# Nanobody variants against a Microbacterium Mov34/MPN/PAD-1 family protein

Target, a Mov34/MPN/PAD-1 family protein from Microbacterium: MSWTVGITQGALTSIRTIIARSDPTLETGGALFGHENALVITSASAPGPNAVHQPGYFLRDLEYTQLAADRAHKVDRSQWIGEWHTHPNGPPEPSPLDLNTYISHLVDLELRFHRFIALIGSPNPRPHLSVWVLAQSPDGIELHRAALALTATDQGSRNQMPPGEATEVQHRS

Starting nanobody, numbered sequentially rather than by an antibody scheme: QLQLVESGGGLVQAGGSMRLSCAASRNIADDFMGWHRQAPGKQRELVAKIGPDGTSYADSVKGRFTISRDNTKNTVYLQMNSLKVEDTAVYYCAALSAVSLKKYWGQGTQVTVSS

Here is the predicted structure of the unmutated complex.
Amino acid sequence: MSWTVGITQGALTSIRTIIARSDPTLETGGALFGHENALVITSASAPGPNAVHQPGYFLRDLEYTQLAADRAHKVDRSQWIGEWHTHPNGPPEPSPLDLNTYISHLVDLELRFHRFIALIGSPNPRPHLSVWVLAQSPDGIELHRAALALTATDQGSRNQMPPGEATEVQHRS
Amino acid sequence: QLQLVESGGGLVQAGGSMRLSCAASRNIADDFMGWHRQAPGKQRELVAKIGPDGTSYADSVKGRFTISRDNTKNTVYLQMNSLKVEDTAVYYCAALSAVSLKKYWGQGTQVTVSS
């Protein structure tokens, strides 16, 4: 288990807020946006008004999700890198149906995924988020359970500029 | 296991057409099927795929190549039109199972486009 997926506090709070306001007997979800090379989630969408919510099935509102993707890209150049949804009565791991969907994205030549991130929430008996990374290899699909870690804006290593800090308050305001 | 056998390759003039076939040893209706190609000294690249969500194509072949399948014959096809010299490669059929997460490869068939 050597994989880690970063998430901003804003994205994590958004997902948790949506889950808390949703019917706990039905699946809910949305898209994940961020930076694929770094495996960092910077924002997440809500399901959208035309999403389908069932006890064992979720389908996001595609038009709503596309608008959310365009907005996220304008904010920080992030791209669609994965999806999140809940399993009200199931384990915190991808189902066979989930795997079919994720694989269809990975092999879609227009989407150009190198890797795909799946975040699964299990609200019962205790709220829990698990994160998975799917990656292609010559021998098939690798499915990795990853650690989910908060991303700090001032890490100092690869990102020298914090997200949304184009103007530091003290120096530019 | 799954065996895949490609056929239909050969020599064709630029601007011409060719149809490749890939016969599978079992039902492939639930698999993600794809055609890959590898030119000498190049990395193998996926050029077309067909799965439960439909088809997609690499930019270099979009509008010229069409992937299809006939589940009654367990066969996948690649129709290649308006062929260019840069389409010269060994073409491989591949199947990816969503159940086992394993990928299976055919032996490949040579396509040579002459100017």

All structures and outcomes here are predictions rather than measurements, and real binding may differ.

1. How does F32N+D53E+L101V affect the starting design? Predicted affinity falls sharply. In the starting binder, F32 in CDR1 rests on target helix residues N100, I103, S104 and V107, and D53 in CDR2 meets target S104. L101 in CDR3 pairs backbones with target I141 and lies against I141 and L143. The variant cannot be placed reliably. Lost hydrophobic surface is a plausible cause, but no single change can be blamed.

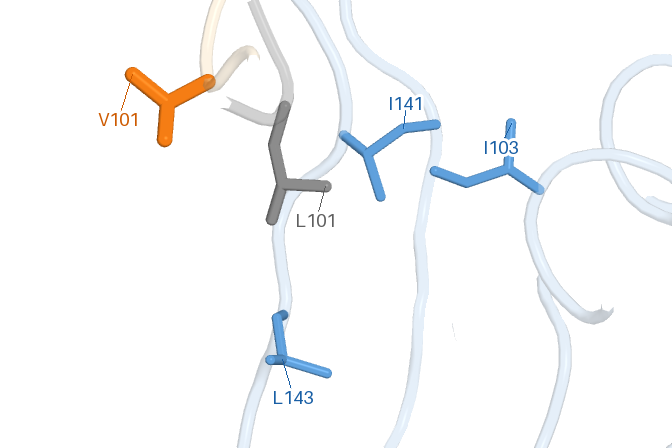
L101V, overlaid on the earlier pose, with the old side chain gray, the new one orange and target I103, I141 and L143 blue. These views use one predicted model apiece and draw its polar contacts as dashes; only those that persist from model to model count as bonds in the text.

2. What happens with F32S+K103H? The calculation strongly disfavors it and finds no dependable pose. Serine removes the ring covering the target helix, while histidine replaces a CDR3 lysine that touches target D139 and shares a backbone hydrogen bond with it. Either change could be responsible.

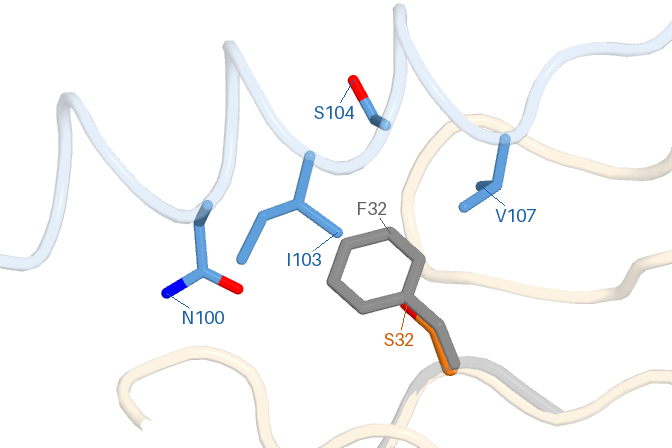
F32S, overlaid on the earlier pose, beside target N100, I103, S104 and V107.

3. Where does F32I+A58F rank? It scores far below the start, and its placement is uncertain. Isoleucine is hydrophobic but may not cover the target helix as a flat ring does. A58 in CDR2 only grazes target L109, and added bulk there may also contribute.

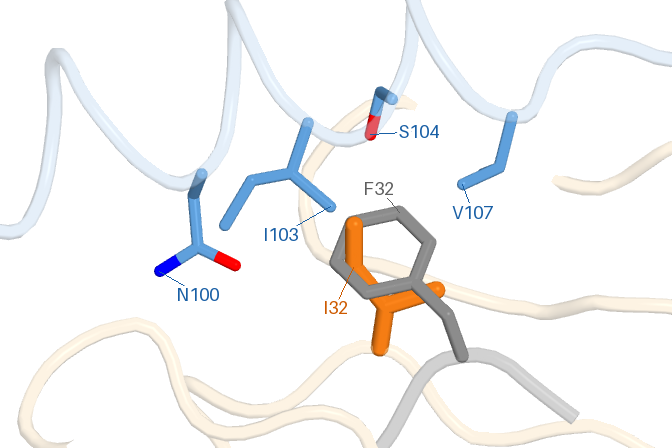
F32I with target N100, I103, S104 and V107.

4. What does D53L+Y57V+L96W do? It is predicted to be highly deleterious, with no clear binding mode. The CDR2 changes replace residues that meet target S104 and brush target L109, respectively. The binder's L96, in CDR3, nestles among target I103, G140 and I141, between helix and strand, where tryptophan may be too large.

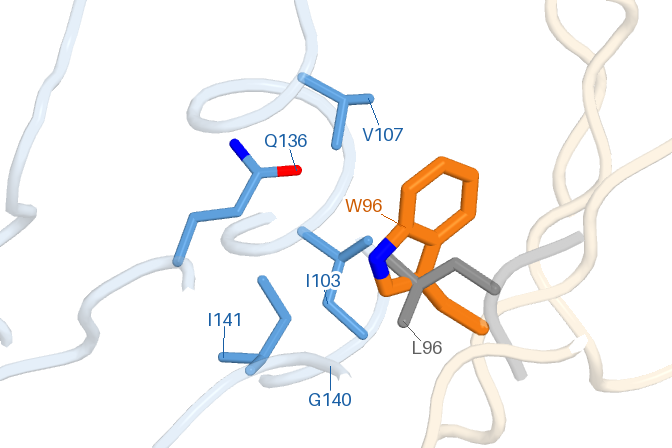
L96W among target I103, V107, Q136, G140 and I141.

5. How does S56E+K103N fare? Predicted affinity drops steeply, so the start remains the working design. S56 in CDR2 hydrogen-bonds to the backbone of target L109. A glutamate there might be repelled by target D108 and E110, while K103N removes a positive charge near target D139. Without a reliable pose, both explanations are tentative.

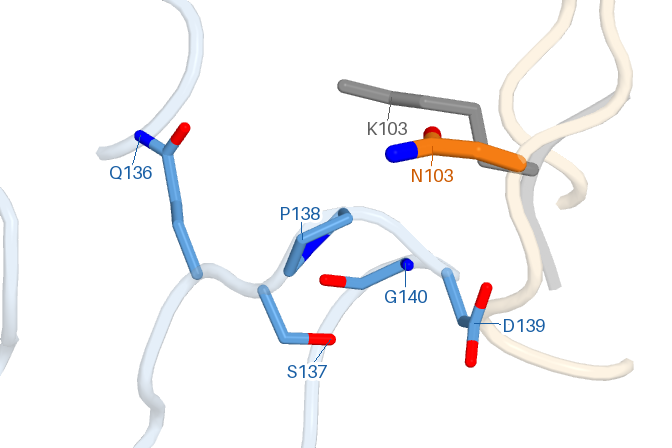
K103N beside target Q136, S137, P138, D139 and G140.

6. What is the effect of K49I? The calculation strongly favors it, and it becomes the working design. This CDR2 position lies against target V107 both before and after. Isoleucine probably suits that nonpolar neighbor because it offers hydrophobic contact without the cost of partly burying a charge. The gain comes even though binder D53 loses its contact with target S104.

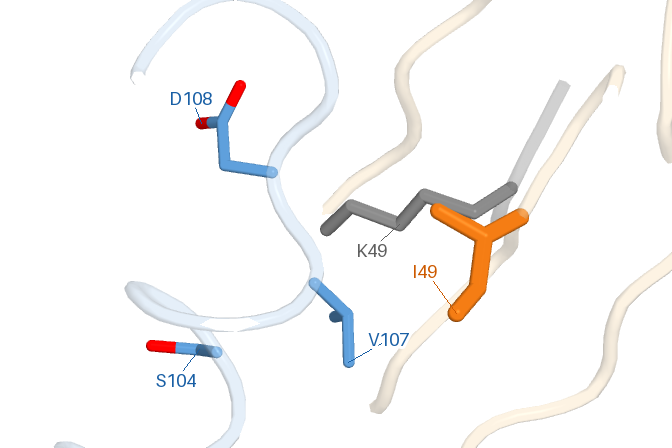
K49I with target S104, V107 and D108.

7. How does L96F compare with the working design? It scores far below it and yields no trustworthy pose. Leucine fits against target I103, G140 and I141, and this lone change suggests that the space cannot take a rigid aromatic ring. That reading also fits the tryptophan in trial 4.

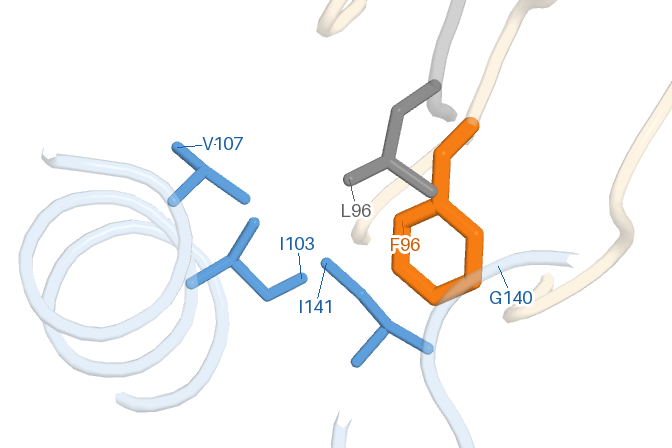
L96F among target I103, V107, G140 and I141.

8. What follows from I49K+V99S+K103R? Predicted affinity rises, and all three changes are carried forward. The binder's R103 keeps the backbone bond to target D139, adds hydrogen bonds to target Q136 and the S137 backbone, and leans on P138. Neither valine nor serine at CDR3 position 99 holds a lasting contact. With K49 back against target V107, binder D53 regains target S104, while binder S56 loses contact with target D108. Arginine's reach and extra hydrogen-bond donors probably outweigh the loss of isoleucine, though this trial does not separate the changes.

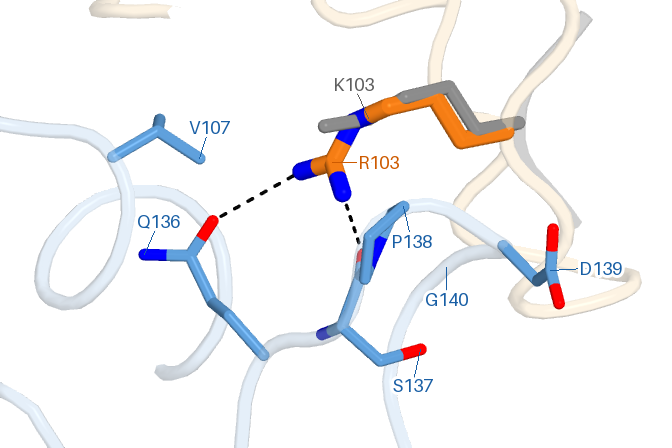
K103R with target V107, Q136, S137, P138, D139 and G140.

9. How does the calculation treat D30T+K49I? It favors the pair, which joins the working design. D30 in CDR1 only skims target N100, and threonine makes no persistent contact. I49 again sits on target V107, and binder D53 again leaves target S104. Given trial 6, isoleucine is the likelier source of the gain.

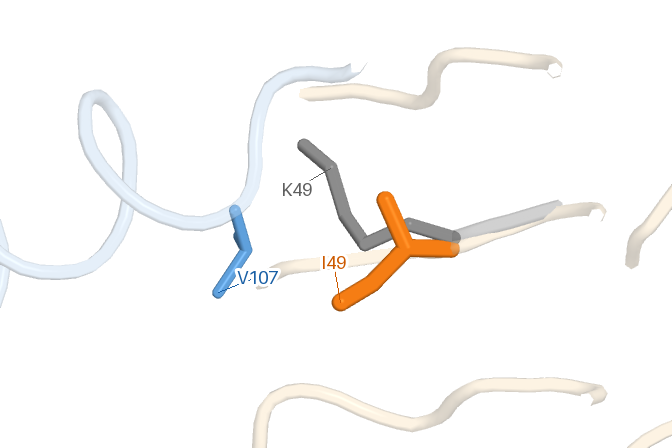
K49I beside target V107.

10. What difference does D53V make? It is predicted to be neutral, and D53 stays. In this comparison neither aspartate nor valine holds a stable contact with the target, which may explain why trading a charge for a nonpolar group in this part of CDR2 matters so little.

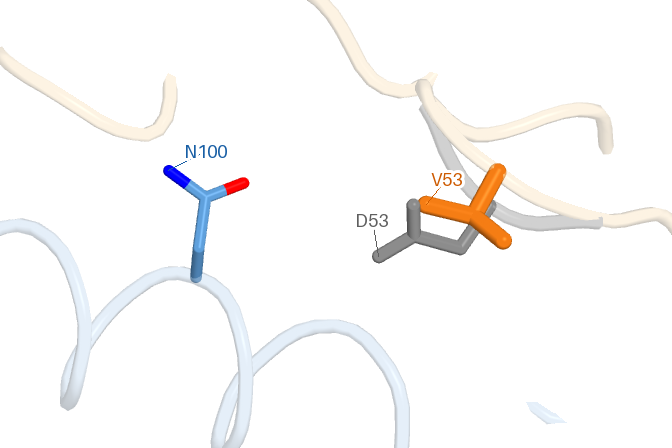
D53V near target N100.

11. Where does S56G+R103K land? It scores far below the working design. Glycine has no hydroxyl, and the hydrogen bond from binder position 56 to the target L109 backbone gives way to a glancing contact. Lysine keeps the backbone pairing with target D139 but loses the bonds to Q136 and S137. Polar contacts thus disappear at two separate sites, and both losses may count.

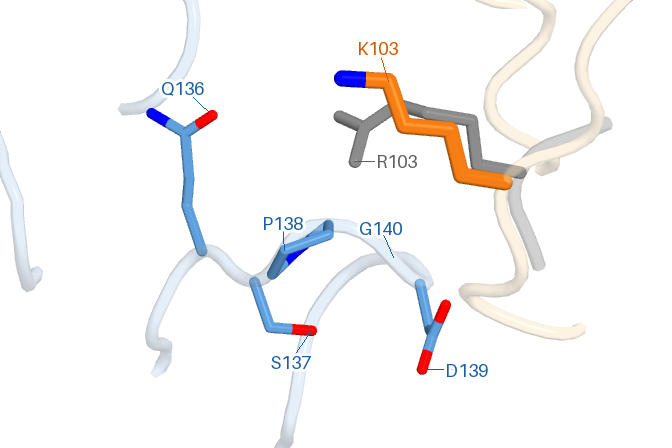
R103K with target Q136, S137, P138, D139 and G140.

12. How does K102R alter the prediction? Predicted affinity is essentially unchanged, so K102 is retained. Either side chain at this CDR3 position only brushes target D139 and G140, and binder L96 loses contact with target I103 at no evident cost. Arginine seems to offer little where it finds no new hydrogen-bond partners.

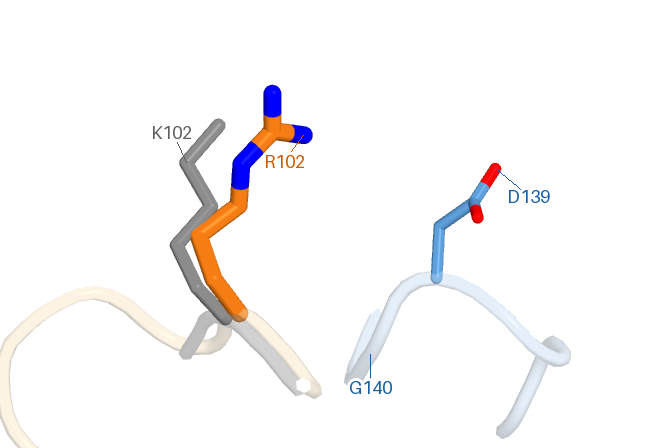
K102R beside target D139 and G140.

13. What comes of A98V? It is predicted to be beneficial and enters the working design. Alanine at this CDR3 position scarcely reaches target L99, N100 and I103, whereas valine settles against L99 and I103. Its extra methyl groups probably fill space along the helix's hydrophobic face. Elsewhere, binder S56 gains a hydrogen bond to target D108, and binder L96 loses contact with target I103.

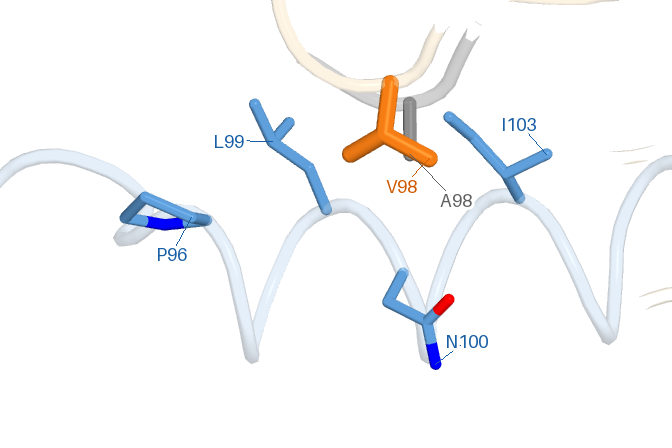
A98V with target P96, L99, N100 and I103.

14. How does S56Y+L101N perform? The calculation strongly disfavors it and cannot settle on a pose. Tyrosine may be too bulky where the small S56 bonds to target D108 and the L109 backbone. Asparagine could in principle keep the backbone pairing with target I141, but it would put a polar amide against nonpolar I141 and L143. Their separate effects are unknown.

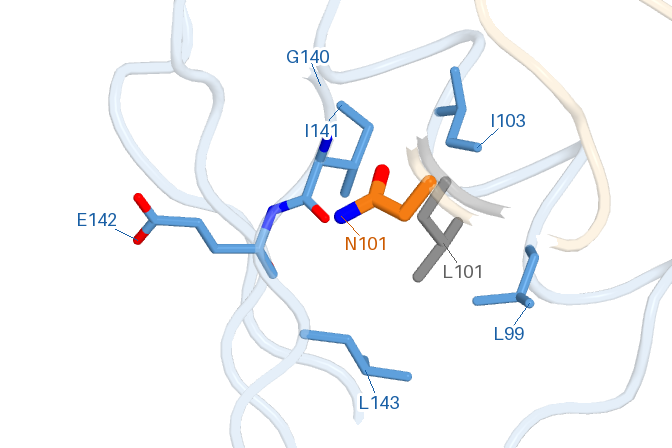
L101N, overlaid on the earlier pose, with target L99, I103, G140, I141, E142 and L143.

15. What is the result of R103S? Predicted affinity falls, and R103 is kept. Serine preserves the backbone bond and contact with target D139, but loses the hydrogen bonds to target Q136 and S137 and the packing against P138 and G140. Since the change stands alone, it suggests that the arginine side chain adds something beyond backbone pairing.

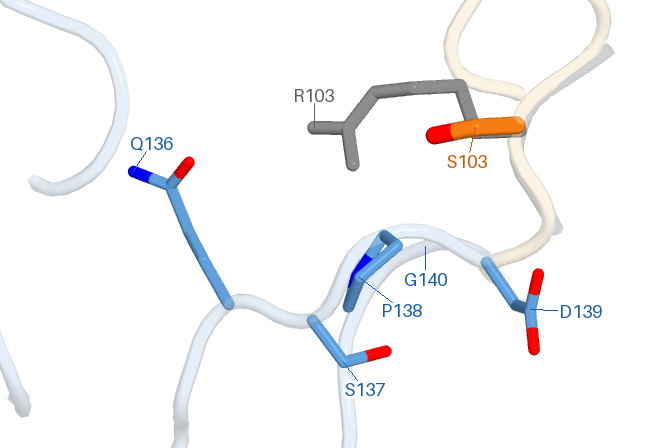
R103S with target Q136, S137, P138, D139 and G140.

The best design overall comes from trial 13. It carries D30T+K49I+A98V+V99S+K103R, scores far above the start and has a confidently predicted interface.

Its sequence is: QLQLVESGGGLVQAGGSMRLSCAASRNIATDFMGWHRQAPGKQRELVAIIGPDGTSYADSVKGRFTISRDNTKNTVYLQMNSLKVEDTAVYYCAALSVSSLKRYWGQGTQVTVSS

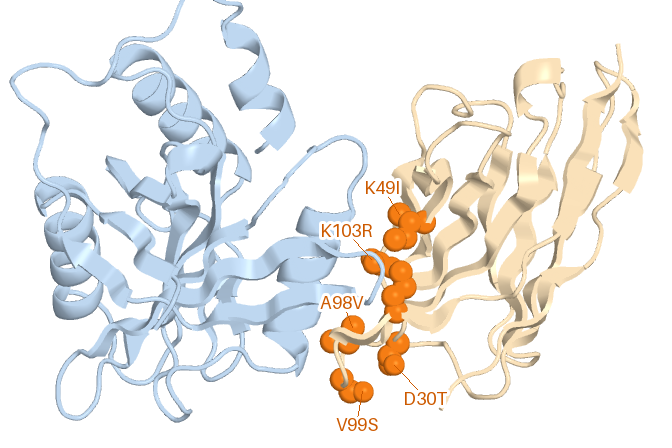
The final complex, with the target pale blue, the binder pale orange and the side chains that differ from the start as orange spheres.

Against this target, the predictions favor hydrophobic cover for the helix: an aromatic F32 across target N100, I103, S104 and V107, a nonpolar I49 on target V107, and a compact V98 on target L99 and I103. Along the target strand, they favor keeping binder L96 and L101 against I141, with binder positions 101 and 103 making backbone bonds to target I141 and D139. Arginine is preferred at binder position 103, where it also reaches target Q136 and S137.

At the target's D108 and L109, the favored design keeps the small, hydrogen-bonding S56. It also retains framework contacts that no trial tests: L46 on target L109, salt bridges from D59 and K62 to target R112 and E110, and a hydrogen bond from W105 to the target P138 backbone. Binder positions 53 and 102 appear tolerant, although D53 bonds to target N100 in the final model.

The predictions argue most directly against an aromatic ring at binder position 96 and a short side chain at 103. On the evidence of combined changes only, they also disfavor replacing the binder's F32, S56 or L101.